A nanobody against a Xylophilus split barrel protein

The target was a general stress protein from Xylophilus with an FMN-binding split barrel domain. The site lay on a face of strands and neighbouring loops, where charged side chains mixed with small ones.

Target sequence: MKIEPQKNPGMQKVADLIDDIGPGMLTTHDAHGALTSRPMMPLQIDAAGSLWFFTRPSPEKQAKSGELNVAFAKQSSASYVSVTGSSEIVYDRAKIDELWLPMAKPWFPDGKEDPSLALLRVDVETAEYWDANSSSMVRLISMAAAAIAGKTPDLGENATVRNTPGAPTVESR

Starting nanobody: QVQLVESGGGLVQAEGSLRLSCLVSGDVARIFSMGWYRQAPGKQREFVARIGSGGGTDYADSVRGRFTISKDNSKKTLYLQMGSLQPEDTAVYYCRLSSRGVYWGQGTQVTVSS

The two are predicted to dock like this:
């Protein structure tokens, strides 16, 4: 995965864990409201902290804008990441060409010229991770949503990273 | 209901500066990202800058180093500081917010004269 430097240290940790784990499971609501999941190979985490994936959009399975989760698990290292956010389908040919890697071929046999190929950008609201070297969960919470709404997330239960611009913190229980 | 209102556009000479503002109003429970897009006449709307929930920022190559996106949560305002403006930056600039849905402002005109 291509990792742009993350100004938030907690997001940098999340990025490093996702890169080590590799494929994750994307869970969305389908057109009928059911939760469904599929494997997704992370291509990049950009400087804004968004995750990028190749996707093949279909009208029936297409979750539009809306809440989703991407879960990453590597049992051999006891490493797990849960990302909550929203997605957008991106049809930018230049970005597709930039992110195309030979390892994507098993998912997209027709290559980067496949007309069904698009990008999925996941904008992260919260991320939680479990690491083999930790007996506790660490949670990253977006402070931008809470500050604009005039609310602050409750930080009392688990390790929490406040995602306030210029002042990120990590707290444990 | 969420509303986005842009301001700060106008006419400016090349190499000049402008600061765009986007006031966010209404019940915004969860924000995933905020950004600026622009549309020149006869062209498709294009990405300019995005600020993520973690405070990280990303920019289109055409504006990197000249434009700075920021936010002031206490004022519920997103900013775009535009420096070293060129005639090619002439466009309508739109504020965009990703929450439970996608919200767009009405746009503010920026015109850069040579």
């Amino acid at each position: 995965m291509k990792i742009e430097p993350q100004k938030n240290p907690g997001m940098q940790k999340v990025a490093d864990l996702i890169d080590d784990i590799g494929p994750g499971m994307l869970t969305t609501h389908d057109a009928h409201g059911a939760l469904t999941s599929r494997p997704m190979m992370p291509l990049q985490i950009d400087a804004a902290g968004s995750l990028w994936f190749f996707t093949r959009p279909s009208p029936e399975k297409q979750a539009k804008s809306g809440e989703l989760n991407v879960a990453f698990a590597k049992q051999s290292s006891a490493s797990y990441v849960s990302v909550t956010g929203s997605s957008e389908i991106v049809y930018d040919r230049a970005k597709i060409d930039e992110l195309w890697l030979p390892m994507a071929k098993p998912w997209f046999p027709d290559g980067k010229e496949d007309p069904s190929l698009a990008l999925l950008r996941v904008d992260v609201e919260t991320a939680e991770y479990w690491d083999a070297n930790s007996s506790s969960m660490v949670r990253l919470i977006s402070m931008a949503a809470a500050a604009i709404a005039g609310k602050t997330p409750d930080l009392g239960e688990n390790a929490t990273v406040r995602n306030t611009p210029g002042a990120p913190t990590v707290e444990s229980r | 209901q969420v509303q986005l209102v842009e301001s700060g556009g106008g006419l400016v000479q090349a190499e000049g500066s402008l600061r765009l503002s986007c006031l966010v109003s209404g019940d915004v429970a969860r924000i995933f990202s905020m950004g600026w897009y622009r549309q020149a006449p006869g062209k498709q709307r294009e990405f300019v800058a995005r600020i993520g929930s973690g405070g990280g920022t990303d920019y289109a190559d055409s504006v990197r180093g000249r434009f700075t996106i920021s936010k002031d949560n206490s004022k519920k305002t997103l900013y775009l500081q535009m420096g070293s403006l060129q005639p090619e930056d002439t466009a309508v600039y739109y504020c965009r917010l990703s929450s439970r849905g996608v919200y767009w402002g009405q746009g503010t005109q920026v015109t850069v004269s040579s």

All the structures and binding outcomes here came from computation, and none was measured. Numbering runs sequentially along each chain, with no antibody scheme applied.

We began with R30K + G52F. The binder's Arg30, in CDR1, formed salt bridges with target Glu67 and Glu125, while Gly52, in CDR2, grazed target Ala48. The pair was expected to lower affinity sharply, and no reliable pose emerged. Lysine may have bridged two acids poorly, or the ring may have lacked room.

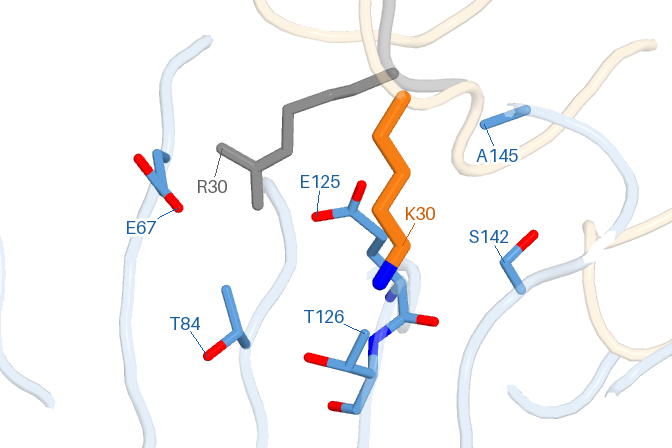
R30K laid onto the earlier pose near target Glu67 and Glu125, with the old side chain gray, the new one orange and target residues blue. Each close-up shows one of several predicted models, with close polar atoms joined by dashes; the description keeps to bonds found in a majority of the models.

Next came F32I in CDR1, where the binder's phenylalanine lay against target Gly85, Ser86 and Glu125. Computationally, this variant bound far less favorably than the running best. It could not be placed with confidence. Glycine leaves a strand's backbone exposed, and a flat ring probably covered that surface better than a branched chain.

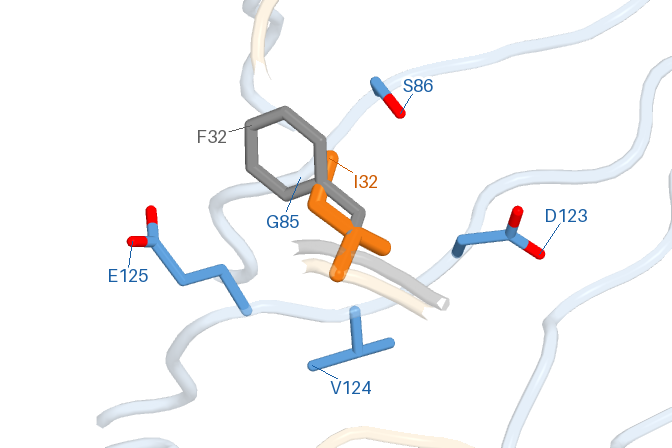
F32I laid onto the earlier pose, with target Gly85, Ser86 and Glu125.

F32V + G52I replaced the same ring along with the glycine beside target Ala48. For this variant, the predicted strength of binding shrank greatly, and the pose was uncertain. Losing the ring could have sufficed, so the effect of Ile52 remained unknown.

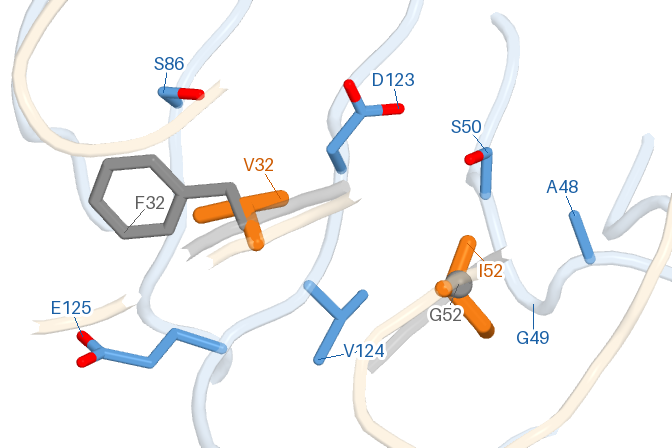
F32V + G52I laid onto the earlier pose, with target Ala48, Ser86 and Glu125.

F32W put a larger ring over target Gly85, Ser86 and Glu125. Should it be made, the prediction went, recognition would deteriorate. Again there was no dependable pose, but the penalty was milder than with isoleucine, suggesting that aromatic character helped and size also mattered.

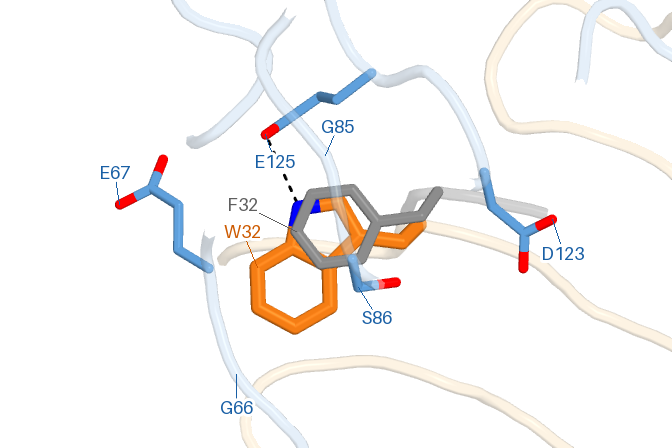
F32W with target Gly85, Ser86 and Glu125.

R30Q removed the binder's positive charge beside target Glu67 and Glu125. The computed outcome was a large loss of binding, with no settled pose. Glutamine can hydrogen bond but cannot form salt bridges, which likely explained the loss.

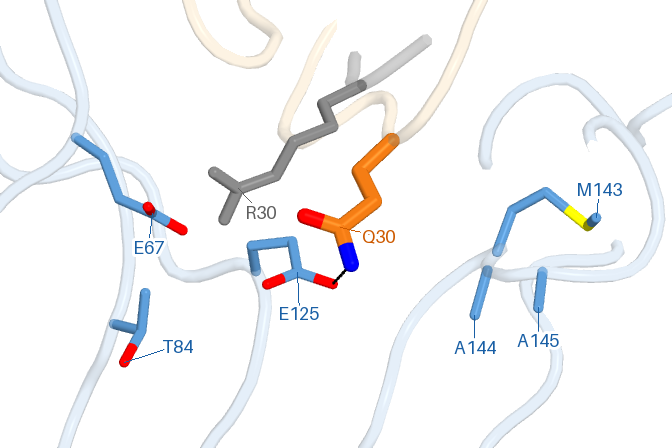
R30Q with target Glu67 and Glu125.

F32G + G56I stripped away the ring over target Gly85 and replaced a CDR2 glycine that brushed target Ala47 and Ala48. Together they greatly weakened modelled binding and left the placement unresolved. The missing ring was a plausible cause, though Ile56 was never tested alone.

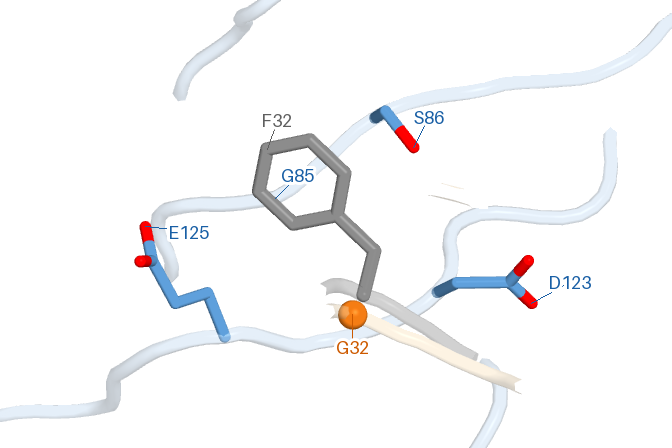
F32G laid onto the earlier pose, with target Gly85, Ser86 and Glu125.

R30N + G56W changed the arginine bridging target Glu67 and Glu125 and the glycine near target Ala47 and Ala48. This pair was expected to lower affinity severely, and gave no trustworthy pose. Short, neutral asparagine could not replace the salt bridges, and tryptophan may have added crowding.

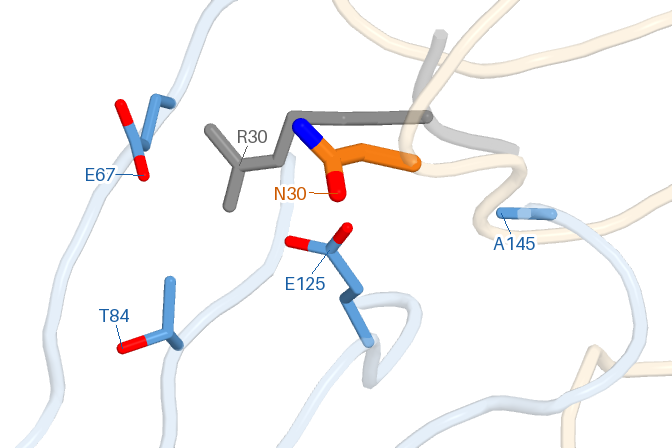
R30N laid onto the earlier pose, with target Glu67 and Glu125.

In V28T + R96K, the binder's CDR1 Val28 had skimmed target Ala145 and Ala149, and its CDR3 Arg96 had paired with target Glu88, close to target Arg121. Computationally, the variant bound favorably, and it became the running best, carrying both mutations forward. The pose shifted. Thr28 made no lasting contact, while Lys96 kept both the salt bridge and the like-charged neighbour. These contacts did not explain the gain, and neither mutation could be credited alone.

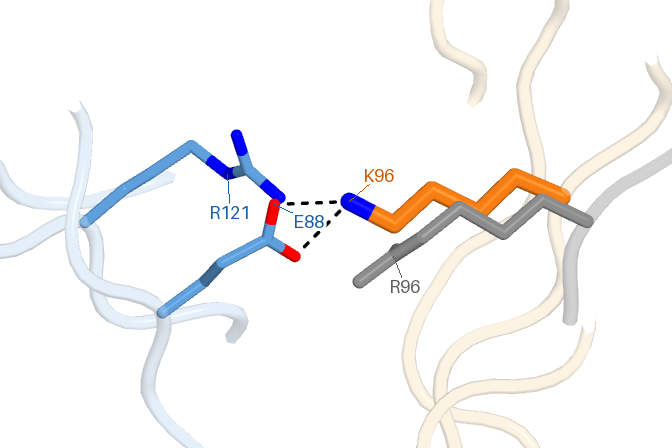
R96K with target Glu88 and Arg121.

On this background, F32Y added a hydroxyl to the binder's ring over target Gly85, Ser86 and Glu125. For this variant, predicted binding strength fell. Tyrosine touched the same residues, but the pose moved. Perhaps the snug site had no place for even a small polar extension.

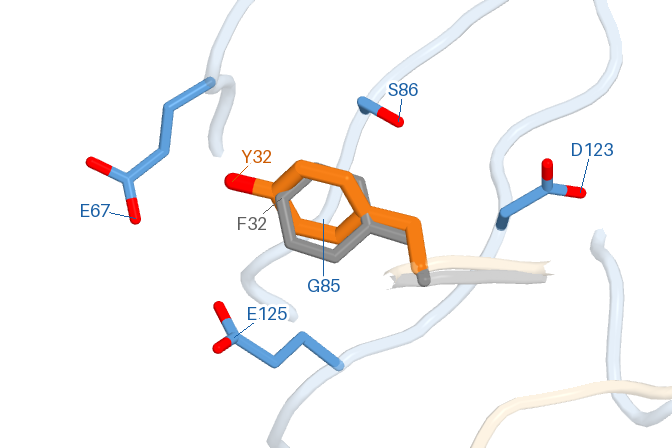
F32Y with target Gly85, Ser86 and Glu125.

G55D + S98Y altered a CDR2 glycine that grazed target Asn158 and a CDR3 serine hydrogen bonded to target Ser86. With both made, recognition was predicted to deteriorate. In a shifted pose, Asp55 brushed target Lys7, Tyr98 leaned on Ser86 without the hydrogen bond, and binder Ser53 gained a backbone hydrogen bond with target Ala48. The bond lost at position 98 may have mattered, but so might the added charge.

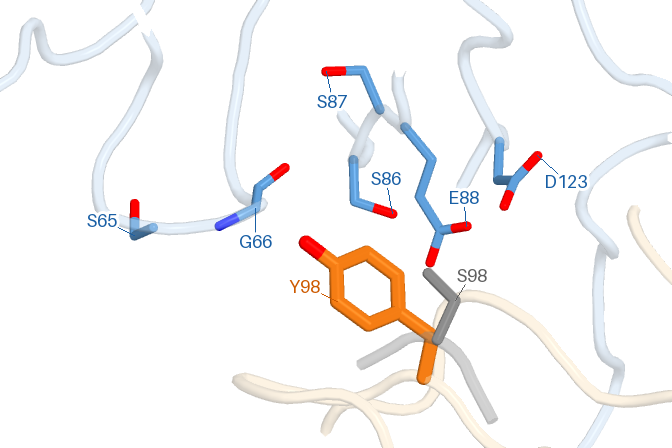
S98Y with target Ser86 and Glu88.

I31Q changed a CDR1 isoleucine that had rested on target Ala145 and Ile148 at the start but had no stable partner in the running best. The modelled outcome was a loss of binding. The pose moved, and glutamine only grazed target Glu125. The contacts offered little explanation, although a hydrophobic residue may have helped support the loop.

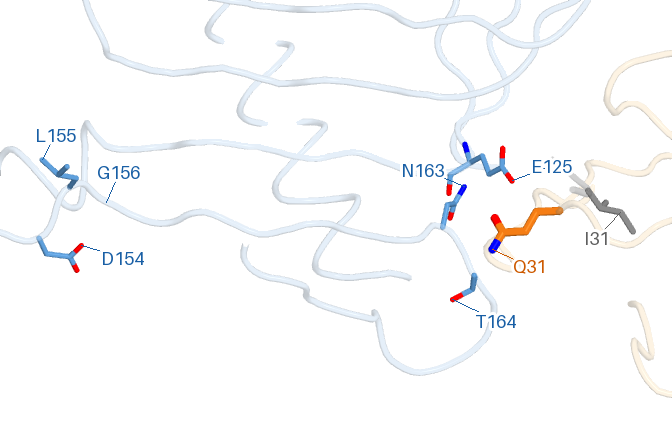
I31Q with target Glu125 and Leu155.

R50S shortened the binder's CDR2 arginine, which formed a salt bridge with target Asp46 and lay against target Arg121. It drastically weakened predicted binding, leaving no credible pose. The salt bridge and packing apparently outweighed any repulsion between the arginines.

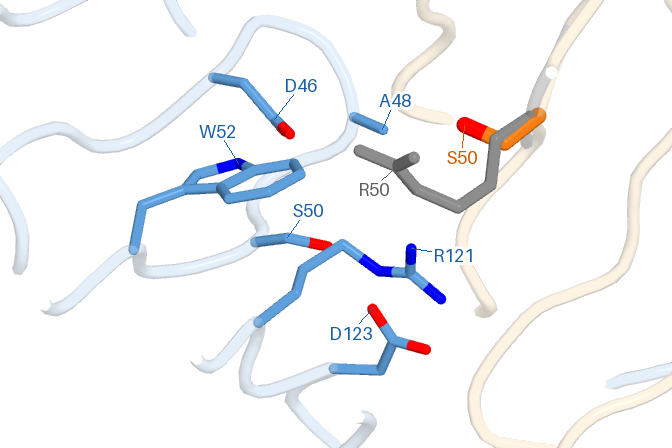
R50S laid onto the earlier pose, with target Asp46 and Arg121.

G55N placed a neutral amide where the binder's glycine had just reached target Asn158. It was expected to leave affinity essentially intact, and the running best stood. Asparagine merely brushed target Lys7, suggesting a peripheral position with room for a small polar group.

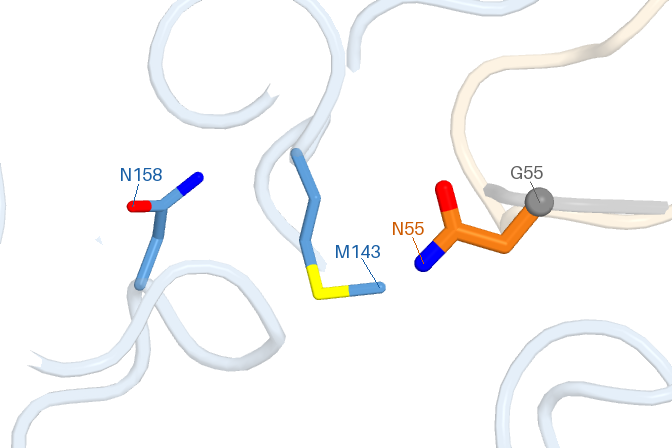
G55N with target Met143 and Asn158.

I31N returned to the binder's isoleucine that lacked a steady partner. Computationally, this variant bound much less favorably than the running best. In the altered pose, asparagine skimmed target Arg162 through Pro165. Binder Phe32 lost its packing on target Ser86 and Glu125, and binder Thr57 lost its backbone hydrogen bond with target Ala47. As with glutamine, a polar replacement seemed to unsettle the wider interface.

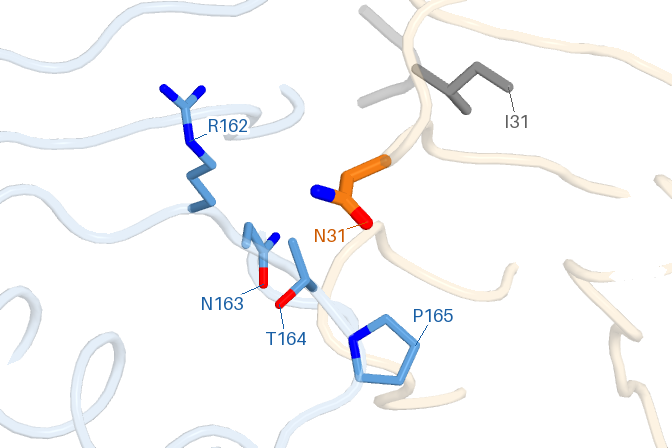
I31N with the old binder laid onto the new pose, near target Arg162 through Pro165.

I31R + S33L replaced that isoleucine and the CDR1 serine hydrogen bonded to target Asp123. For this variant, computed binding strength dropped steeply, and no clear pose was found. Leucine could not supply the hydrogen bond, and position 31 again lost its hydrophobic character, so either could have been responsible.

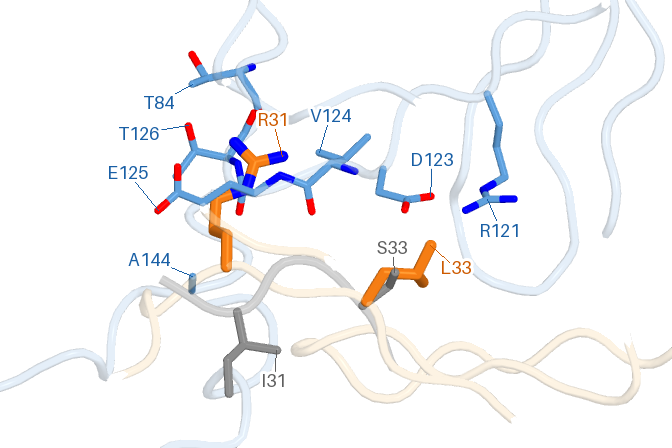
I31R + S33L laid onto the earlier pose, with target Asp123 and Glu125.

G54F put a ring on a CDR2 glycine that lightly touched target Asn8 and Asn158. Should it be made, the prediction went, recognition would improve, and it became the running best. Phe54 nestled against target Asn8, Met11, Val124, Glu125, Leu140, Ile141 and Asn158, and its backbone hydrogen bonded to Asn158. The ring likely filled a partly hydrophobic pocket that glycine had left empty.

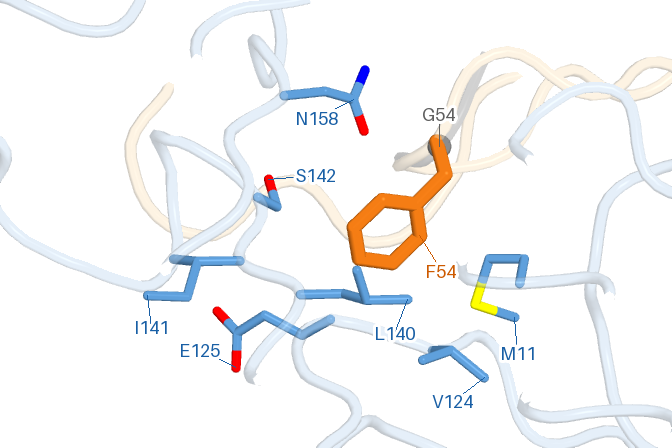
G54F with target Met11, Val124, Leu140, Ile141 and Asn158.

The best design overall thus carried V28T + G54F + R96K. It was predicted to bind far better than the start, with a confidently modelled interface.

Final nanobody: QVQLVESGGGLVQAEGSLRLSCLVSGDTARIFSMGWYRQAPGKQREFVARIGSFGGTDYADSVRGRFTISKDNSKKTLYLQMGSLQPEDTAVYYCKLSSRGVYWGQGTQVTVSS

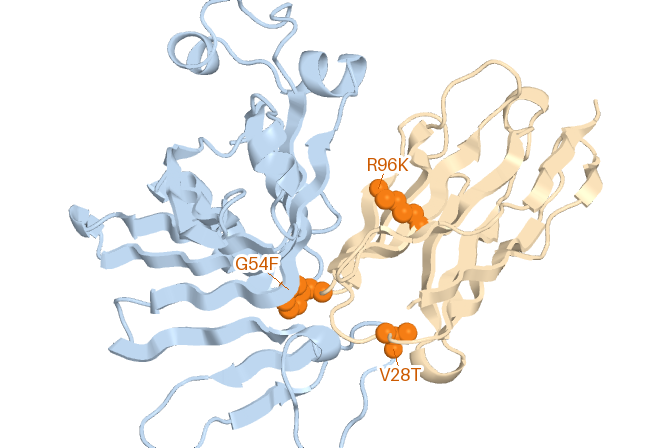
The final complex, with the target pale blue, the binder pale orange and side chains that differ from the start as orange spheres.

What did this target want from a binder? The predictions favored arginine at binder position 30 for target Glu67 and Glu125, and at 50 for target Asp46. They favored phenylalanine at 32, over target Gly85 and Ser86, and at 54, in the pocket lined by target Met11, Val124, Leu140 and Ile141. The best model also used binder Lys96 against target Glu88, Ser33 against target Asp123, and the Thr57 backbone against target Ala47. Its Ile31 joined Val24 and Met34 around target Leu155, consistent with a preference for a hydrophobic side chain at 31.

The predictions argued against neutralizing either arginine, making position 31 polar, or replacing Phe32, even with another ring. Bulk at 52 or 56, leucine at 33 and tyrosine at 98 appeared only in unfavorable pairs, so they remained suspect without being individually ruled out.